Biochemist: The target is a DUF4142 domain-containing protein, or possibly one domain of it: MGPAEFVKQAAATNEFEILSAELALKRSEDEQVTAFARTMLDDYKRAQGQLTDAAEADSIAMVMELSMEQKQTLTALEQAEQSQFDAAYMSSQMKAHDQAIRLLGAYADHGPAGSLKTYAIANYPLVRMHKVSAQSQTNP

The starting design is a 93-residue minibinder: MLREELREELEDIAEEFGESLEELIDIIEEAMDEGRRRAEEVRREAGPGYDLDELEQAFFADQVIKRLPALDPISDRLIERGQRVLARRRARR

Predicted structure:
Amino acid sequence: MGPAEFVKQAAATNEFEILSAELALKRSEDEQVTAFARTMLDDYKRAQGQLTDAAEADSIAMVMELSMEQKQTLTALEQAEQSQFDAAYMSSQMKAHDQAIRLLGAYADHGPAGSLKTYAIANYPLVRMHKVSAQSQTNP
Amino acid sequence: MLREELREELEDIAEEFGESLEELIDIIEEAMDEGRRRAEEVRREAGPGYDLDELEQAFFADQVIKRLPALDPISDRLIERGQRVLARRRARR
Repeated sequence: MGPAEFVKQAAATNEFEILSAELALKRSEDEQVTAFARTMLDDYKRAQGQLTDAAEADSIAMVMELSMEQKQTLTALEQAEQSQFDAAYMSSQMKAHDQAIRLLGAYADHGPAGSLKTYAIANYPLVRMHKVSAQSQTNP
Repeated sequence: MLREELREELEDIAEEFGESLEELIDIIEEAMDEGRRRAEEVRREAGPGYDLDELEQAFFADQVIKRLPALDPISDRLIERGQRVLARRRARR
């Protein structure tokens, strides 16, 4: 995977997490879910800033474009019945974090040297930690 | 000194989950050592844009996950307690 494609996918990952967290903060009445969502919002906003800086350092254009799957997931969350929202959000978080772990892990291992590779290395453990947190909320 | 602190922090988790306290201490010490090494390596390569203490916390968590079965419910508990210990020890430096 080249640096431009990595930036596109990483930016979309970060934006998806920001948008879905904002929706959870509006919709959820469960304090554990809203605490998780606030952590996601803060951390992925920071990650998007780090990605922007790393892309600039490597002279790669910052392009953000959500995937079809990400768009469909956000629409499903927006349309979820109130009684189903929290489960749908947390299920989306498990799936999204699995995908992010694969993306960041692969680029951390095989990406060209540069600031984008460092971004992947630095953010990979954070994303793994967030998956553990999501798991603890779906399997208490 | 570190092991004694970990013993105090992890005793209730070991009892709750029916795990060997000494085995949990070993896991956490190893995760802390490798987590610090990885964090310093990244900080050296990446420079000041990344906070060393934040990297250490994240790499510690990653190392705990790597040393336990997938989906183990004890992972979140160990990560929280180990991160608390790391933060407390940093404040003492």

How does it sit?

Structural biologist: Every structure and binding outcome here comes from computation rather than experiment. The binder's third helix lies against a helical face of the target. Its Leu55, Ala58, Phe59, Ala61 and Ile65 cover target Ala122, Pro125, Arg128, Met129 and Val132, and its Asp62 forms a salt bridge with Arg128. At one end, binder Tyr50 rests on target Gln50 and Ala122. At the other, binder Leu71 meets target Gln135, and binder Asp76 hydrogen-bonds to target Ser136.

Biochemist: Taking the best design so far as the parent each time, does Y50N/L71M reduce affinity?

Structural biologist: Yes, predicted affinity falls sharply. Both binder residues lie in loops, and the variant has no reliable placement on the target. Asparagine may be too small to replace the tyrosine ring, but the two substitutions cannot be separated.

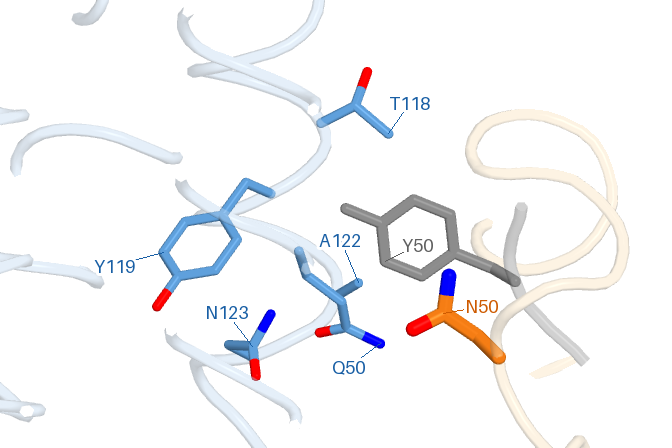
Y50N near target Gln50 and Ala122, with the old side chain gray, the new one orange and target residues blue. These views use one predicted model apiece and draw its polar contacts as dashes; the discussion ignores those that don't recur across predictions.

Biochemist: Is complex formation favoured or disfavoured by Q83F?

Structural biologist: Disfavoured, in the prediction. Binder Gln83, in helix 4, only grazes target Met129, whereas phenylalanine packs against both Met129 and Pro125. Binder Tyr50 gains target Thr118, while binder Leu71 loses target Gln135. The ring may shift the binder, though the contacts give no clear cause.

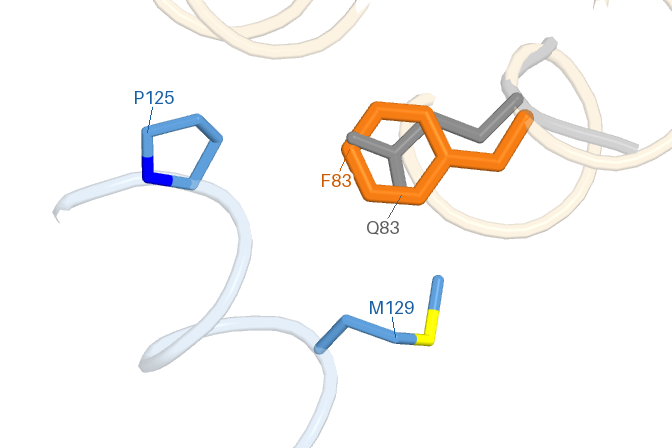
Q83F beside target Pro125 and Met129, with the old binder laid onto the new pose.

Biochemist: How would you characterise F59S/I65M/L71E?

Structural biologist: Binding is predicted to be severely impaired, and no dependable pose emerges. The parent's Phe59 covers target Pro125, its Ile65 meets Arg128 and Val132, and its Leu71 meets Gln135. Altering all three hydrophobic side chains, two to polar ones, probably costs too much packing.

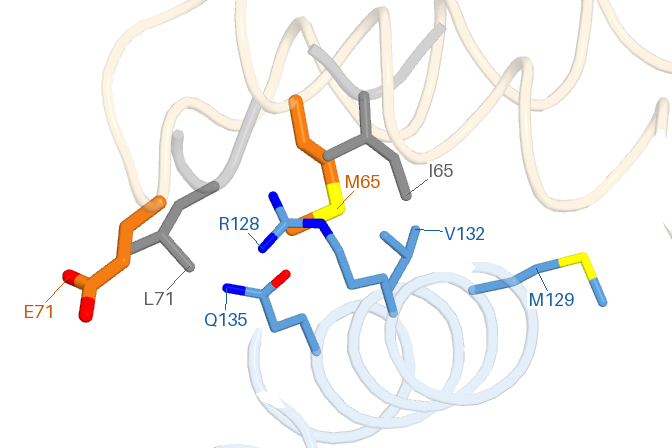
I65M and L71E near target Arg128, Val132 and Gln135.

Biochemist: Does D76H leave the target bound more firmly than the parent does?

Structural biologist: Yes, more firmly, as modelled. Histidine in binder helix 4 keeps the hydrogen bond to target Ser136 and adds packing on Val132, while binder Ala58 gains target Leu126. A polar ring plausibly suits neighbouring hydroxyl and hydrophobic groups better than a carboxylate does. This variant becomes the parent.

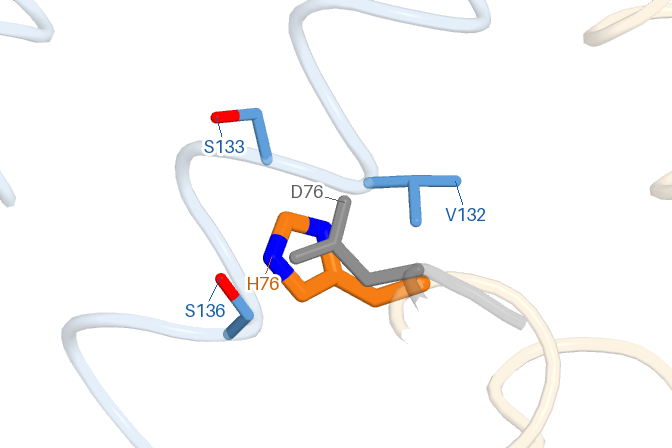
D76H beside target Val132 and Ser136.

Biochemist: Does E23S/K66R/Q83L reduce affinity?

Structural biologist: No, computed affinity increases, and all three carry forward. Binder position 23 makes no lasting target contact either way, and Leu83 only brushes target Met129, as glutamine did. Binder Arg66 comes close to target Arg128, a like charge, while binder Asp62 gains packing on that residue. These contacts leave the improvement largely unexplained.

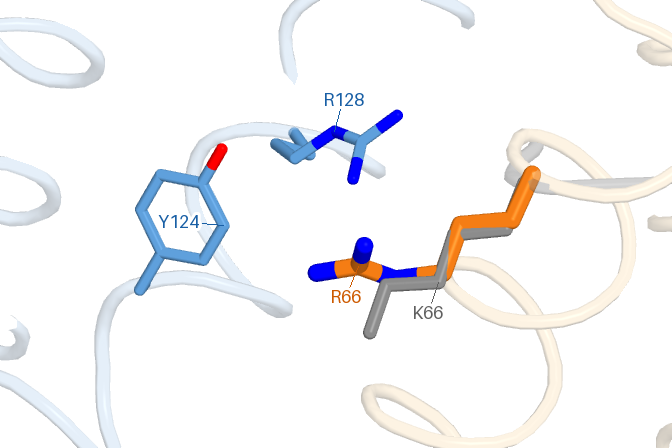
K66R near target Tyr124 and Arg128.

Biochemist: Is the complex favoured or disfavoured by V42I/E54R?

Structural biologist: The model favours it, so the parent takes both. In binder helix 2, isoleucine packs on target Ile121 where valine met Ala122. In helix 3, Glu54 paired with target Arg46; arginine pairs with Asp43 instead, despite Arg46 nearby. The backbone of binder Gly49 gains a hydrogen bond to target Gln50, while binder Leu55 and Asp62 lose some packing. The new salt bridge, the hydrophobic fit or both could be responsible.

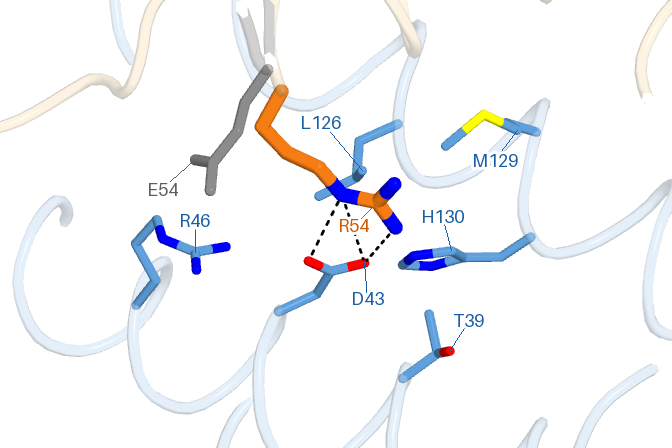
E54R near target Asp43 and Arg46.

Biochemist: What is the binding outcome of Y50S?

Structural biologist: Greatly impaired binding is predicted, with no trustworthy pose. Serine keeps a hydroxyl but lacks the ring that lay on target Gln50 and Ala122. This substitution comes alone, so it suggests the tyrosine anchors the binder's loop, in keeping with the asparagine variant.

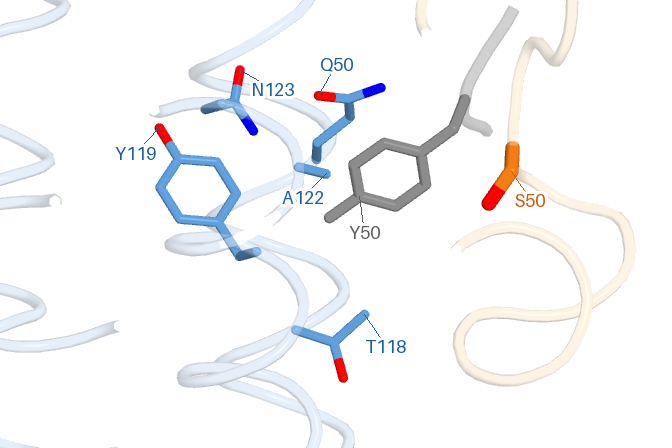
Y50S near target Gln50 and Ala122.

Biochemist: Is the target held more firmly with R38H/Y50F/H76K?

Structural biologist: No, less firmly, by the calculation. Binder Phe50 retains the tyrosine's packing partners. Lys76 still lies on target Val132 and Ser136 but loses the hydrogen bond, and His38 gives up arginine's faint contact with target Ile121. Either loss, or the missing tyrosine hydroxyl, could matter.

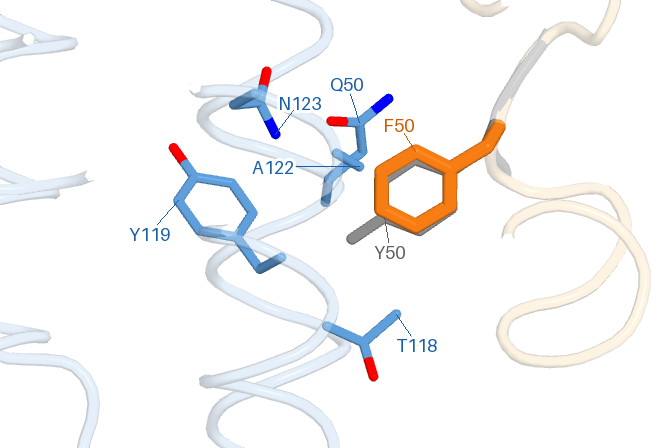
Y50F near target Gln50 and Ala122.

Biochemist: Does E45I/R54W/L71K lower affinity?

Structural biologist: Yes, it is expected to drop. Binder Trp54 spreads over target Arg46, Ala122, Asn123 and Leu126, but the Asp43 salt bridge goes, as does the hydrogen bond from binder Gly49. Binder position 45 stays marginal, and Lys71 loses leucine's light touch on target Gln135. Broader packing apparently fails to repay the polar losses.

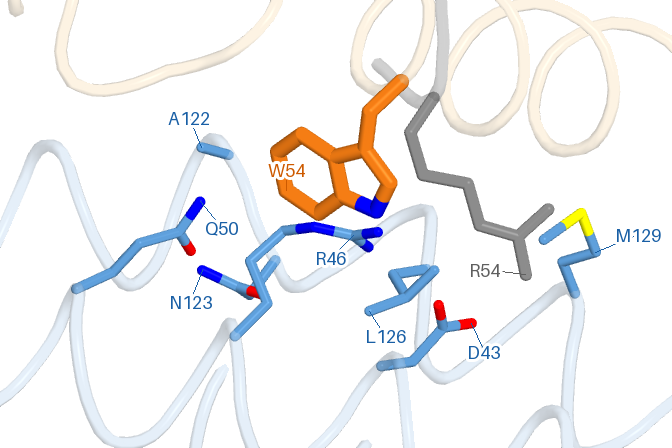
R54W among target Asp43, Arg46, Ala122, Asn123 and Leu126.

Biochemist: Does Q57H/R66Q favour or disfavour the complex?

Structural biologist: It is predicted to disfavour it. Binder position 57 skims target Met129 before and after. Gln66 removes the like charge beside target Arg128, and binder Arg54 and Leu55 gain packing. That all sounds helpful, so the contacts do not account for the decline.

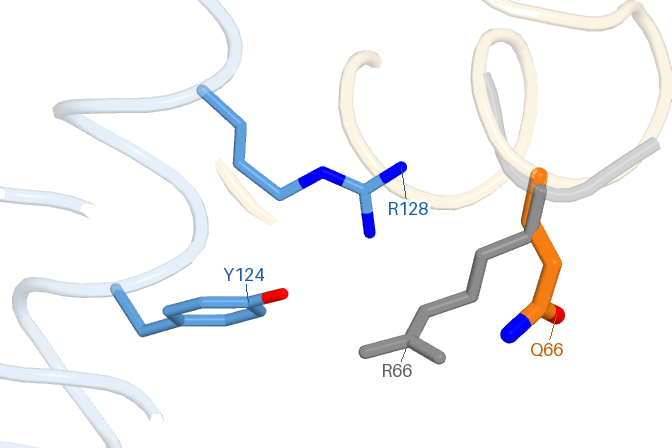
R66Q near target Tyr124 and Arg128.

Biochemist: How does D62N/I79K affect binding?

Structural biologist: Modelled binding is badly impaired. Binder Asn62 still meets target Pro125 and hydrogen-bonds to Arg128, but a neutral amide cannot form the salt bridge. Lys79, like isoleucine, hardly reaches target Val132, and binder His76 loses its packing there. The lost charge pair is a likely cause, though the lysine may contribute.

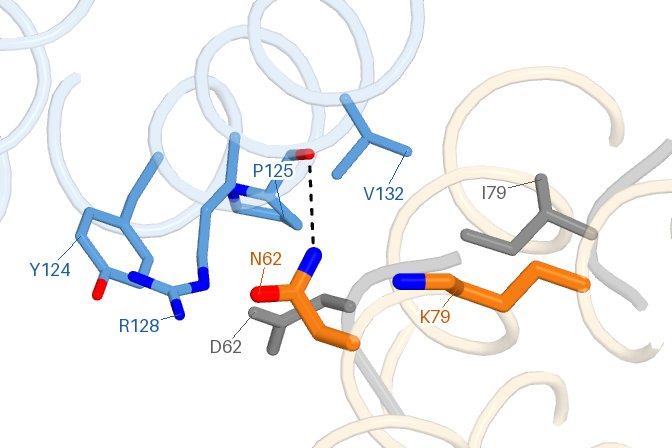
D62N and I79K near target Pro125, Arg128 and Val132.

Biochemist: Does R54N/Q57F give a firmer hold than the parent?

Structural biologist: No, a far weaker one is predicted. Binder Asn54 loses the salt bridge to target Asp43 and merely grazes Arg46. Phe57 engages target Met129 no more than glutamine did, so the ring seems to offer little compensation.

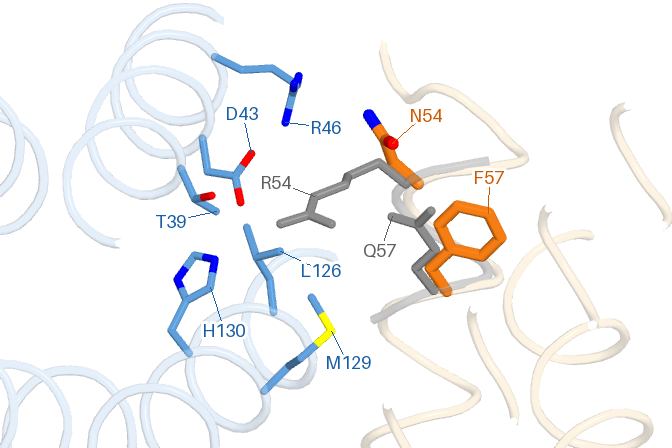
R54N and Q57F near target Asp43, Arg46 and Met129.

Biochemist: Is affinity reduced by E45A/G49F/R66Q?

Structural biologist: Yes, in the computed comparison. Binder Phe49 keeps the backbone hydrogen bond to target Gln50 and adds packing on Asp53, while Ala45 loses a faint contact with target Thr118. Replacing glycine may strain the loop. Binder Gln66 also recurs in a weaker variant, but neither case isolates it.

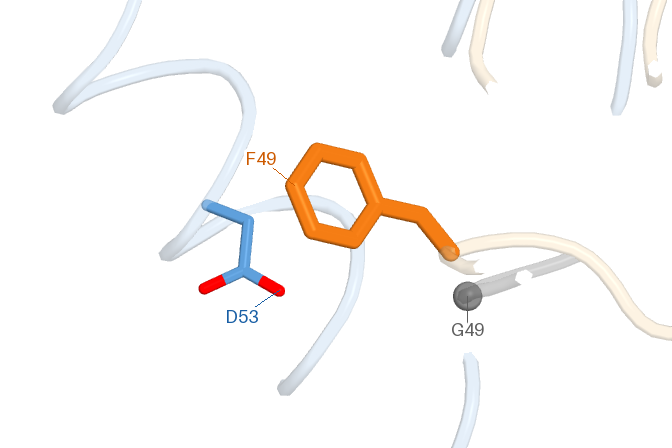
G49F beside target Asp53.

Biochemist: Is complex formation favoured by R54E/H76D/L83F?

Structural biologist: It is strongly disfavoured in the model. Binder Glu54 trades target Asp43 for Arg46 again. Asp76 touches target Val132 but loses Ser136, and Phe83 packs on target Met129. Two earlier substitutions are undone, and phenylalanine at 83 already fared poorly alone, so all three may contribute.

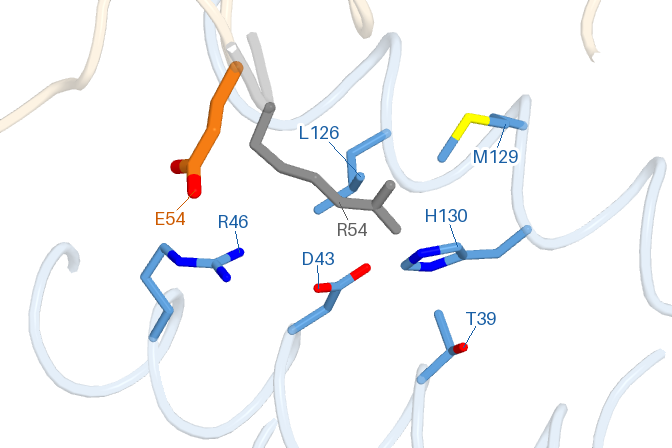
R54E near target Asp43 and Arg46.

Biochemist: How would you describe the outcome of R38T?

Structural biologist: Predicted binding is impaired. Arg38, in binder helix 2, only just reaches target Ile121, and threonine makes no persistent contact. Binder Leu55 and Ile79 actually gain packing, so the contacts explain little. The long arginine may support the binder's own fold, which would also fit the histidine variant.

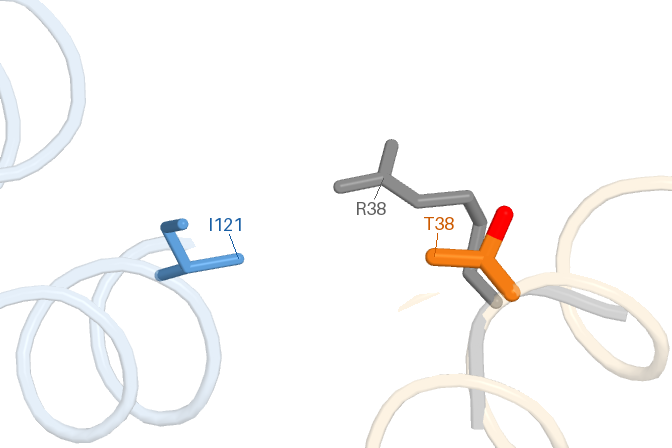
R38T near target Ile121.

Biochemist: Does I65F bind the target more firmly than the parent?

Structural biologist: No, less firmly, according to the prediction. Phenylalanine meets target Arg128 and Val132 as isoleucine did, and binder Asp51, Gln57 and Leu83 gain packing. However, binder Asp62 loses its salt bridge to Arg128. The larger ring probably disturbs that pairing.

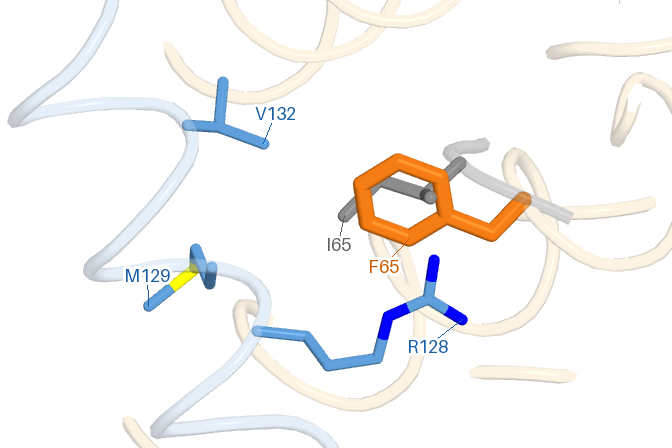
I65F beside target Arg128, Met129 and Val132.

Biochemist: Which design is best overall?

Structural biologist: The one carrying E23S/V42I/E54R/K66R/D76H/Q83L, which has a confidently modelled interface and is predicted to bind far better than the start: MLREELREELEDIAEEFGESLESLIDIIEEAMDEGRRRAEEIRREAGPGYDLDRLEQAFFADQVIRRLPALDPISHRLIERGLRVLARRRARR

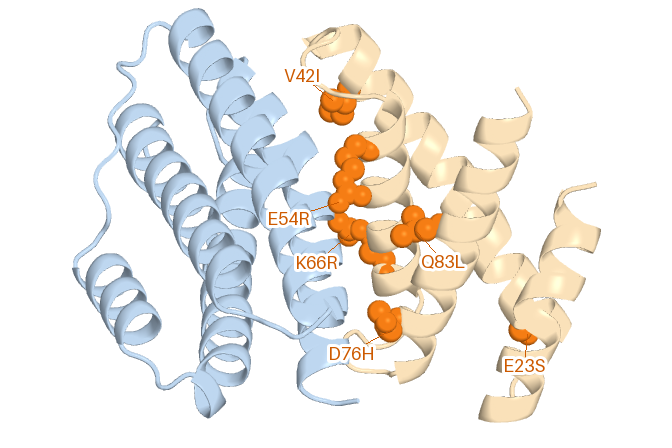
The final complex, with the target pale blue, the binder pale orange and side chains that differ from the start as orange spheres.

Biochemist: What does this target want from a binder?

Structural biologist: The predictions favour a hydrophobic centre supported by specific polar contacts. Binder Ile42, Ala58, Phe59, Ala61 and Ile65 cover the target's surface from Ile121 to Val132, with isoleucine preferred over phenylalanine at 65. Binder position 50 favours an aromatic ring, with tyrosine the best supported, against target Gln50 and Ala122. Position 76 favours histidine, which both packs on target Val132 and hydrogen-bonds to Ser136.

They also favour binder Asp62 opposite target Arg128 and binder Arg54 opposite target Asp43, though those positions only ever change alongside others. Binder Arg38 and, less certainly, Arg66 seem worth keeping despite their unpromising contacts. The changes to avoid are small polar residues at binder position 50, loss of either salt bridge, and phenylalanine at 65 or 83, where added packing comes with weaker predicted binding.